The target is a bacterial PH domain-containing protein.

Target sequence: MAKYERRLKGNFNELLDWLHRDITNGSVSVSYEDGSDITMGDVKMAVRVYERYSMAGSNRVSLNITLVGKEQEIFISAITSGGSQAVFFKINTIGEETFLELCRDSVENYILKRQ

Starting antibody Fv, numbered sequentially along each chain: VH: EVQLVESGGGLIQPGGSLRLSCAASGLTFGIKTMSWVRQAPGKGLEWVSVIGYSGLTNYADSVKGRFTISRDNSKNTLYLQMNSLRAEDTAVYYCARYRLYEMSWGQGTLVTVSS VL: DIQMTQSPSSLSASVGDRVTITCQASQDILGNLNWYQQKPGKAPKLLIYDATNLHTGVPSRFSGSGSGTDFTFTISSLQPEDIATYYCQQLDKYPLTFGQGTRLEIK

Every structure here, and every gain, loss or neutral effect, is a computational estimate rather than a measurement.

Q: The first template is the starting design, where heavy G52 in CDR-H2 just grazes target N109 and L112. Does heavy G52N favour or disfavour binding?

A: It strongly disfavours predicted binding, and the template stays. The model finds no reliable placement for the antibody, so there are no new contacts to read. Glycine has no side chain and allows unusual backbone angles, so asparagine may crowd the target helix or distort the loop.

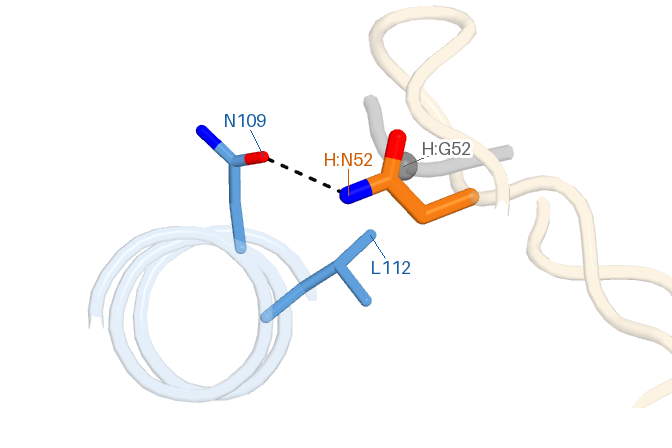
Heavy G52N with target N109 and L112, showing the old side chain in gray, the new one in orange and target residues in blue. Throughout, dashed lines are the polar contacts of just the one model drawn; some don't hold up in repeat predictions, and the text doesn't count them.

Q: In CDR-L3, the backbone of light L91 hydrogen-bonds to target R6, and light D92 forms a salt bridge with target K9. Do light L91N and D92H together weaken the interaction?

A: No, the predicted interaction is essentially unaffected, and neither mutation is kept. Light N91 retains the backbone bond. Light H92 gives up the salt bridge, but light D28 switches from a backbone bond to a salt bridge with target K9, which may compensate.

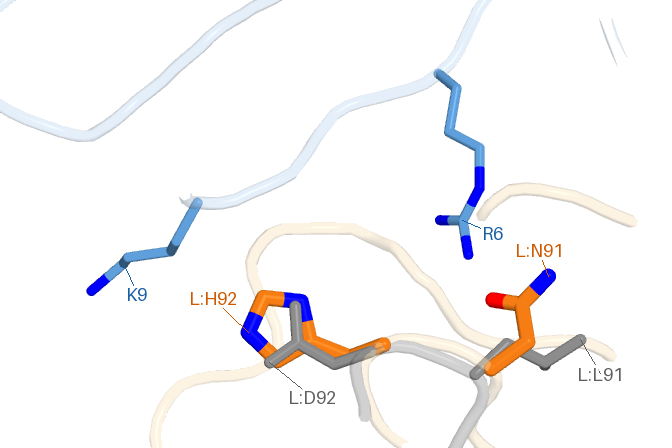
Light L91N and D92H with target R6 and K9.

Q: Light L96, also in CDR-L3, has no stable contact with the target. Is light L96R deleterious to binding?

A: No; it is predicted to be advantageous, and it joins the template. The long, positive side chain reaches target E108 and forms a salt bridge. That pairing probably outweighs the cost of lying near target R6, which is also positive. Elsewhere, light S67 gains a hydrogen bond to target R7, while a few heavy-chain contacts lapse.

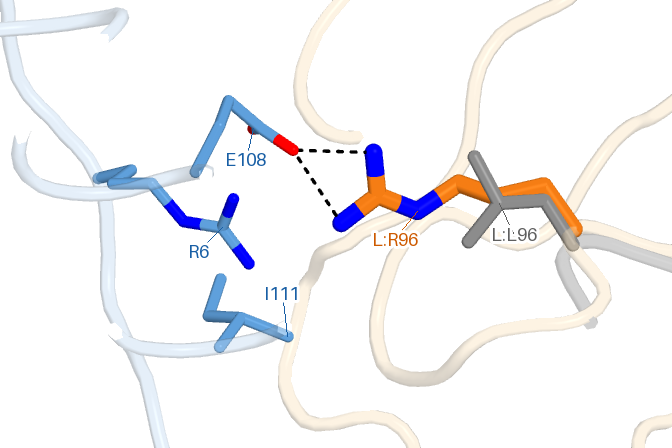
Light L96R with target R6, E108 and I111.

Q: Heavy Y98 in CDR-H3 rests against target R104. How does the heavy Y98R variant compare with the template in affinity?

A: It matches the template closely in the prediction and is not kept. The packing gives way to a backbone hydrogen bond with target R104, apparently an even trade.

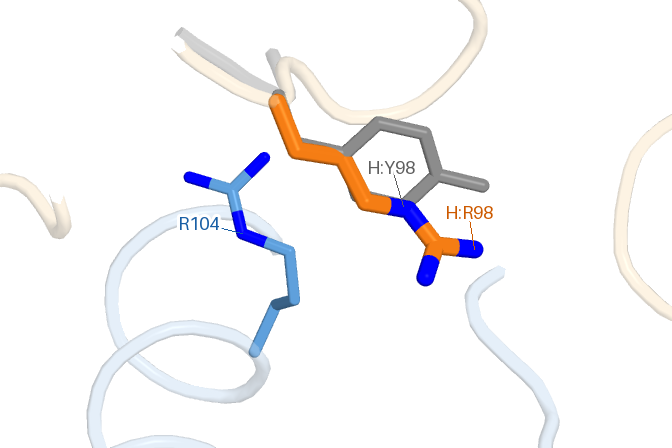
Heavy Y98R with target R104.

Q: Take the same tyrosine, still lying against target R104. Does heavy Y98L favour or disfavour binding?

A: It does neither in the model, so the tyrosine stays. Leucine also packs against target R104, whose long hydrocarbon stem can accommodate a nonpolar neighbour. Together with the previous round, this suggests that an aromatic ring is optional here.

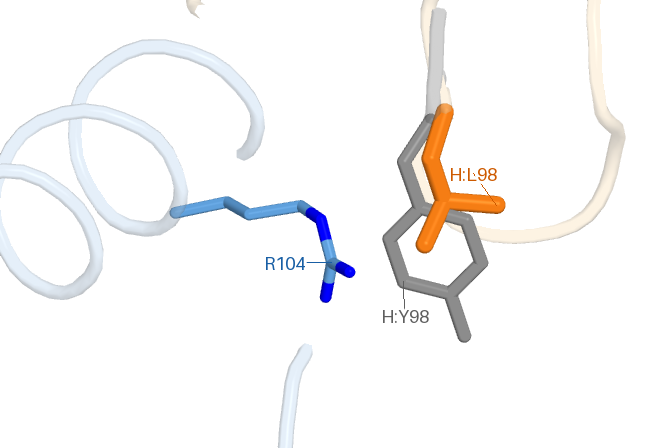
Heavy Y98L with target R104.

Q: Heavy Y101 lies against target K3 and Y4 and hydrogen-bonds to the backbone from K3 to E5. Light L30 in CDR-L1 nestles among target R7, L8, K9 and E73. Do heavy Y101V and light L30I weaken the interaction?

A: No, computed binding hardly moves, and the template is unchanged. Light I30 keeps the same neighbours, as one might expect of a leucine isomer. Heavy V101 loses its hold on the target, which suggests that the tyrosine's contacts contribute less than their appearance implies.

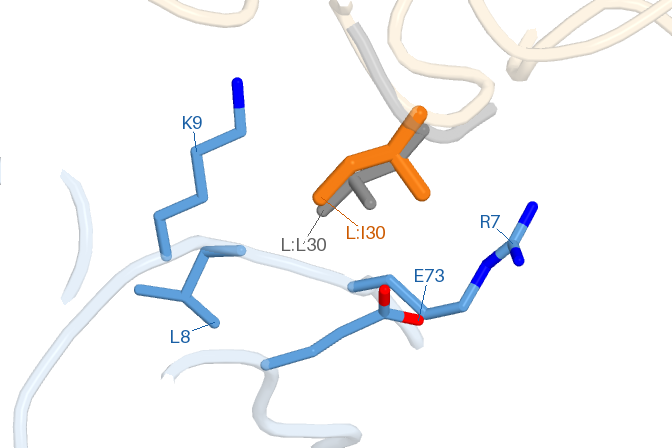
Light L30I with target R7, L8, K9 and E73.

Q: Heavy T33 in CDR-H1 hydrogen-bonds to target D105, and heavy N58 in CDR-H2 brushes target L112. Is the combination of heavy T33R and N58I deleterious?

A: Yes, it is predicted to be severely deleterious, and both are dropped. Heavy I58 packs against target L112. Heavy R33 forms a salt bridge with target D105 and presses against E108 and the like-charged R104. Meanwhile, heavy Y53, S54 and L56 lose contacts with target D22, N109 and K113, respectively. The bulky arginine may push CDR-H2 off its seat, although this round cannot separate the mutations.

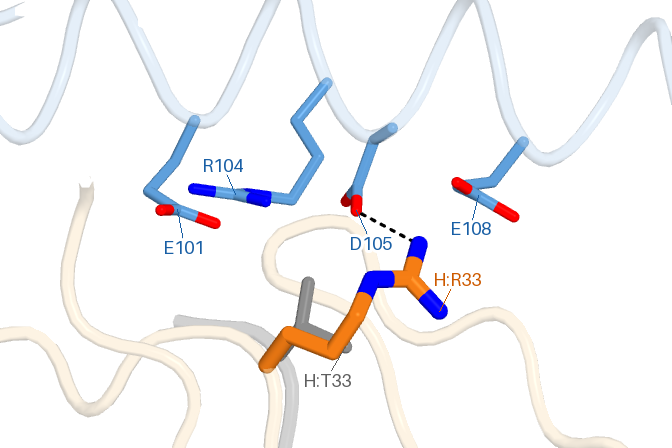
Heavy T33R with target E101, R104, D105 and E108, with the old binder superimposed on the new pose.

Q: Heavy N58 is back in place, only skimming target L112. How does heavy N58Q alone compare with the template?

A: Its predicted affinity is about the same, and it is set aside. The longer glutamine does settle against target L112, but the added contact seems to be worth little.

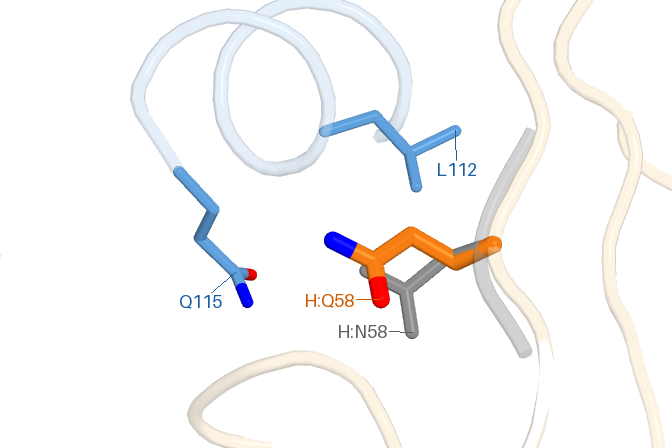
Heavy N58Q with target L112 and Q115.

Q: Heavy K32 makes glancing contact with target D105, while heavy R99 forms salt bridges with target E97 and E101. Do heavy K32R and R99S favour or disfavour binding?

A: The pair has no clear predicted effect and is not adopted. Heavy S99 loses the salt bridges, and heavy R32 lies against target E101. Either the new arginine compensates, or those bridges are worth little, as often happens when water competes for charged groups.

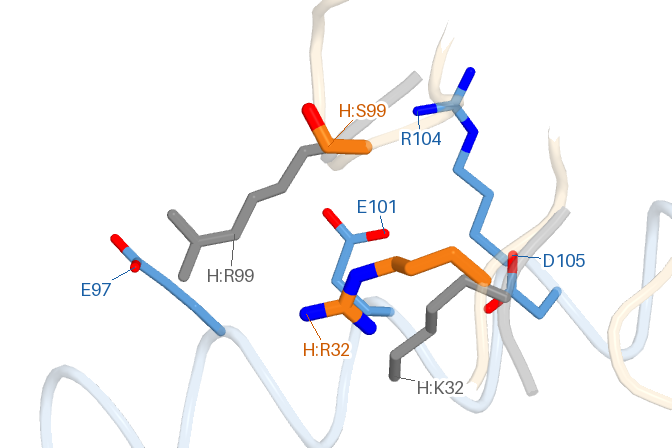
Heavy K32R and R99S with target E97, E101, R104 and D105.

Q: Heavy R99 again pairs with target E97 and E101. Does heavy R99P, by itself, weaken the interaction?

A: No, the modelled interaction is largely unaffected, and the template stands. Proline only grazes target R104, and heavy Y98 stops packing there. With no replacement charge in this round, the likelier reading is that the salt bridges of heavy R99 are dispensable.

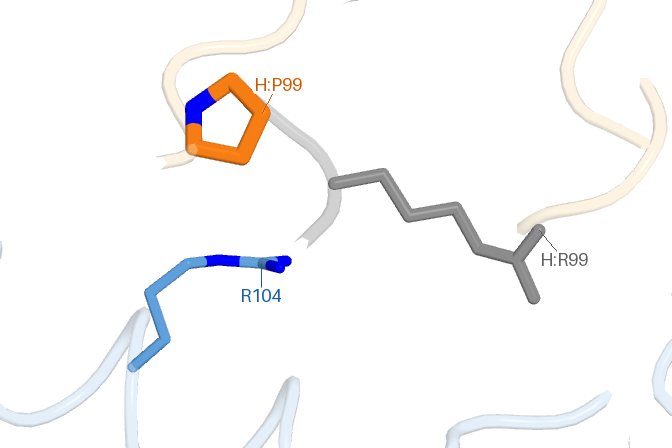
Heavy R99P with target R104, with the old binder overlaid on the new pose.

Q: Heavy L56 lies across target L112 and K113, and light D92 has its salt bridge with target K9. Are heavy L56E and light D92Q deleterious together?

A: Yes, the prediction is plainly worse, and both are discarded. Heavy E56 keeps its neighbours and even adds a salt bridge to target K113. Light Q92 makes only faint contacts, and light D28 again takes over the bridge to target K9. A similar handover was tolerated in round 2, so placing a charge against the nonpolar target L112 may be the cost. Neither mutation is tested alone, however.

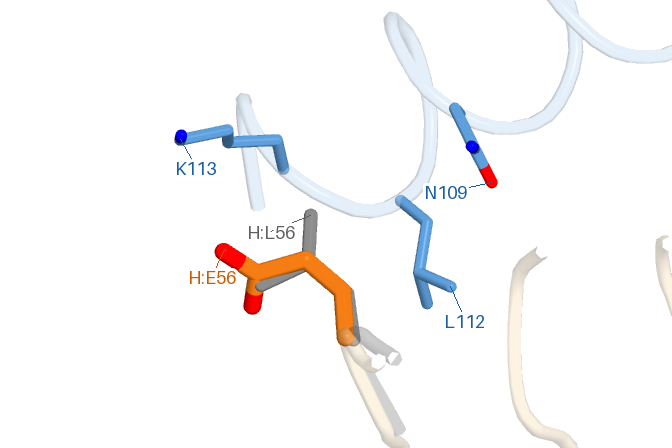
Heavy L56E with target N109, L112 and K113.

Q: Heavy Y53 hydrogen-bonds to target D22 and rests on D105 and N109, while light L91 bonds through its backbone to target R6. How does a variant with heavy Y53M and light L91H compare with the template?

A: It outperforms the template in predicted affinity, and both mutations are carried forward. Heavy M53 gives up the hydrogen bond but packs against target D22, D105, S106 and N109. Light H91 retains the backbone bond. Flexible methionine may follow the helical surface better than a rigid ring, but the gain can be credited only to the pair.

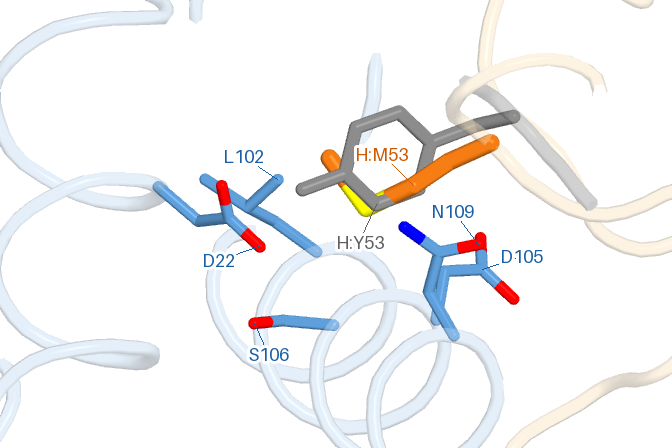
Heavy Y53M with target D22, L102, D105, S106 and N109.

Q: In the new template, heavy Y101 leans on target Y4. Does heavy Y101D favour or disfavour binding?

A: It does neither, by the computation, and is not kept. Aspartate makes no lasting contact with the target. This agrees with the valine in round 6 and suggests that the position is peripheral.

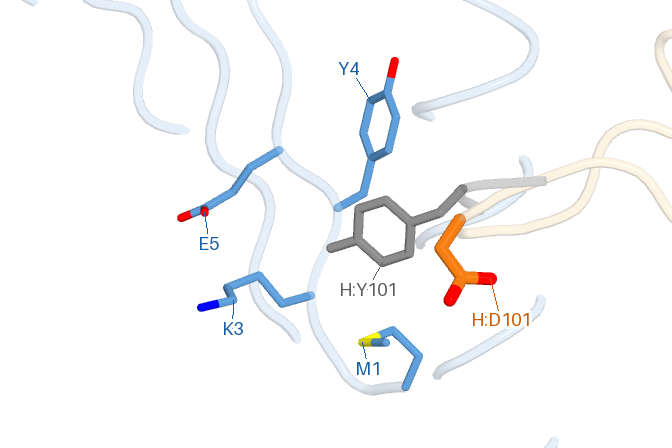
Heavy Y101D with target M1, K3, Y4 and E5.

Q: Heavy T28 in CDR-H1 has no regular partner on the target. Does heavy T28I weaken the interaction?

A: No, predicted binding is essentially unchanged, and the threonine stays. Isoleucine finds no partner either, so its extra nonpolar surface presumably goes unused.

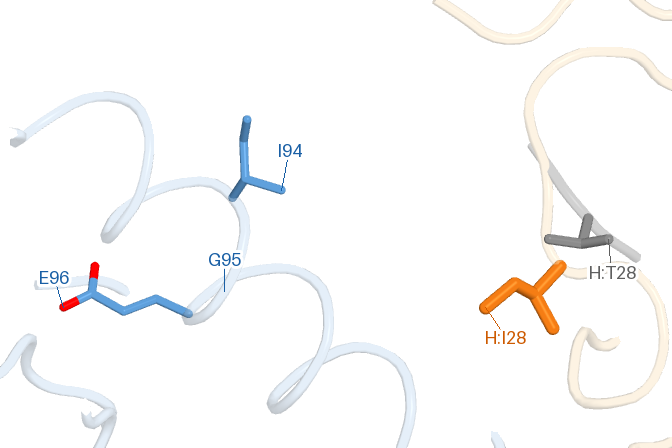
Heavy T28I with target I94, G95 and E96.

Q: Heavy N58 now lightly touches target L112 and Q115. Is heavy N58G deleterious?

A: No, it is neutral in the model and is not adopted. Glycine merely brushes target L112. Tolerance of both glutamine and glycine points toward heavy T33R as the trouble in round 7, although isoleucine at heavy 58 remains untested alone.

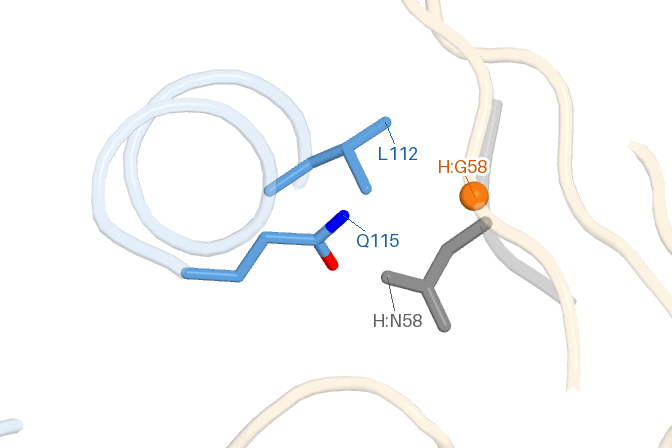
Heavy N58G with target L112 and Q115.

Q: In this template, heavy R99 has a salt bridge to target E101 and a backbone hydrogen bond to target R104. How does heavy R99S alone compare?

A: Its computed affinity is close to the template's, and the arginine stays. Serine is left with only slight contact with either residue. Heavy R97 also pairs with target E101 in the template, which may explain why heavy R99 can be spared.

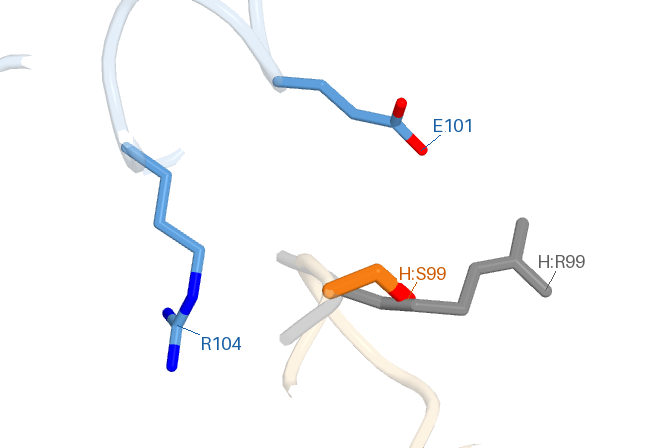
Heavy R99S with target E101 and R104.

Q: Heavy L100 packs against target Y4, L100 and E101, while light N53 in CDR-L2 has no consistent target contact. Do heavy L100V and light N53K favour or disfavour binding?

A: Together they do neither in the prediction, and the template holds. Heavy V100 keeps those neighbours and adds target R104, so a smaller nonpolar side chain seems sufficient. Light K53 comes near target E5 without forming a salt bridge.

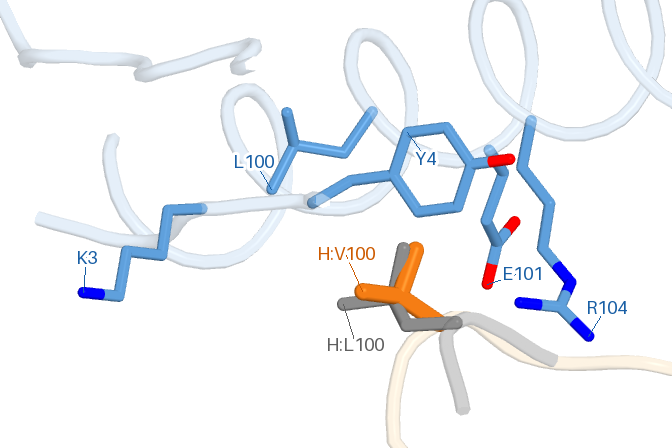
Heavy L100V with target K3, Y4, L100, E101 and R104.

The best design overall is the template from round 12, carrying light L96R, heavy Y53M and light L91H. It is predicted to bind better than the starting design, and its interface is modelled with confidence.

Final sequence: VH: EVQLVESGGGLIQPGGSLRLSCAASGLTFGIKTMSWVRQAPGKGLEWVSVIGMSGLTNYADSVKGRFTISRDNSKNTLYLQMNSLRAEDTAVYYCARYRLYEMSWGQGTLVTVSS VL: DIQMTQSPSSLSASVGDRVTITCQASQDILGNLNWYQQKPGKAPKLLIYDATNLHTGVPSRFSGSGSGTDFTFTISSLQPEDIATYYCQQHDKYPRTFGQGTRLEIK

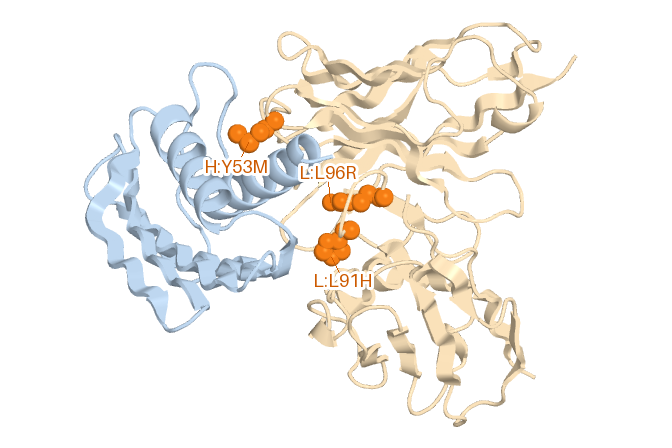
The final complex, with the target in pale blue, the binder in pale orange and the side chains that differ from the start as orange spheres.

The predictions favour a binder that spans the target helix from E97 to K113 and the strand from Y4 to K9. The clearest gain is arginine at light 96, paired with target E108, which also hydrogen-bonds to light Y94. Methionine at heavy 53 is favoured in combination with histidine at light 91.

Along the helix, the models support glycine at heavy 52, small polar residues at heavy 33 and 54 for target D105 and N109, and nonpolar residues at heavy 50 and 56 against target L112. At the strand, leucine or isoleucine suits light 30, light N32 bonds to target R6 and R7, and an acid at light 92 or 28 can meet target K9. Heavy 100 accepts leucine or valine, while heavy 28, 58, 98, 99 and 101 appear permissive.

The predictions argue against heavy G52N, against heavy T33R with N58I, and against heavy L56E with light D92Q. Both of those pairs create a salt bridge and still fare worse, so a new charge seems to pay only where it has room and leaves the surrounding packing undisturbed.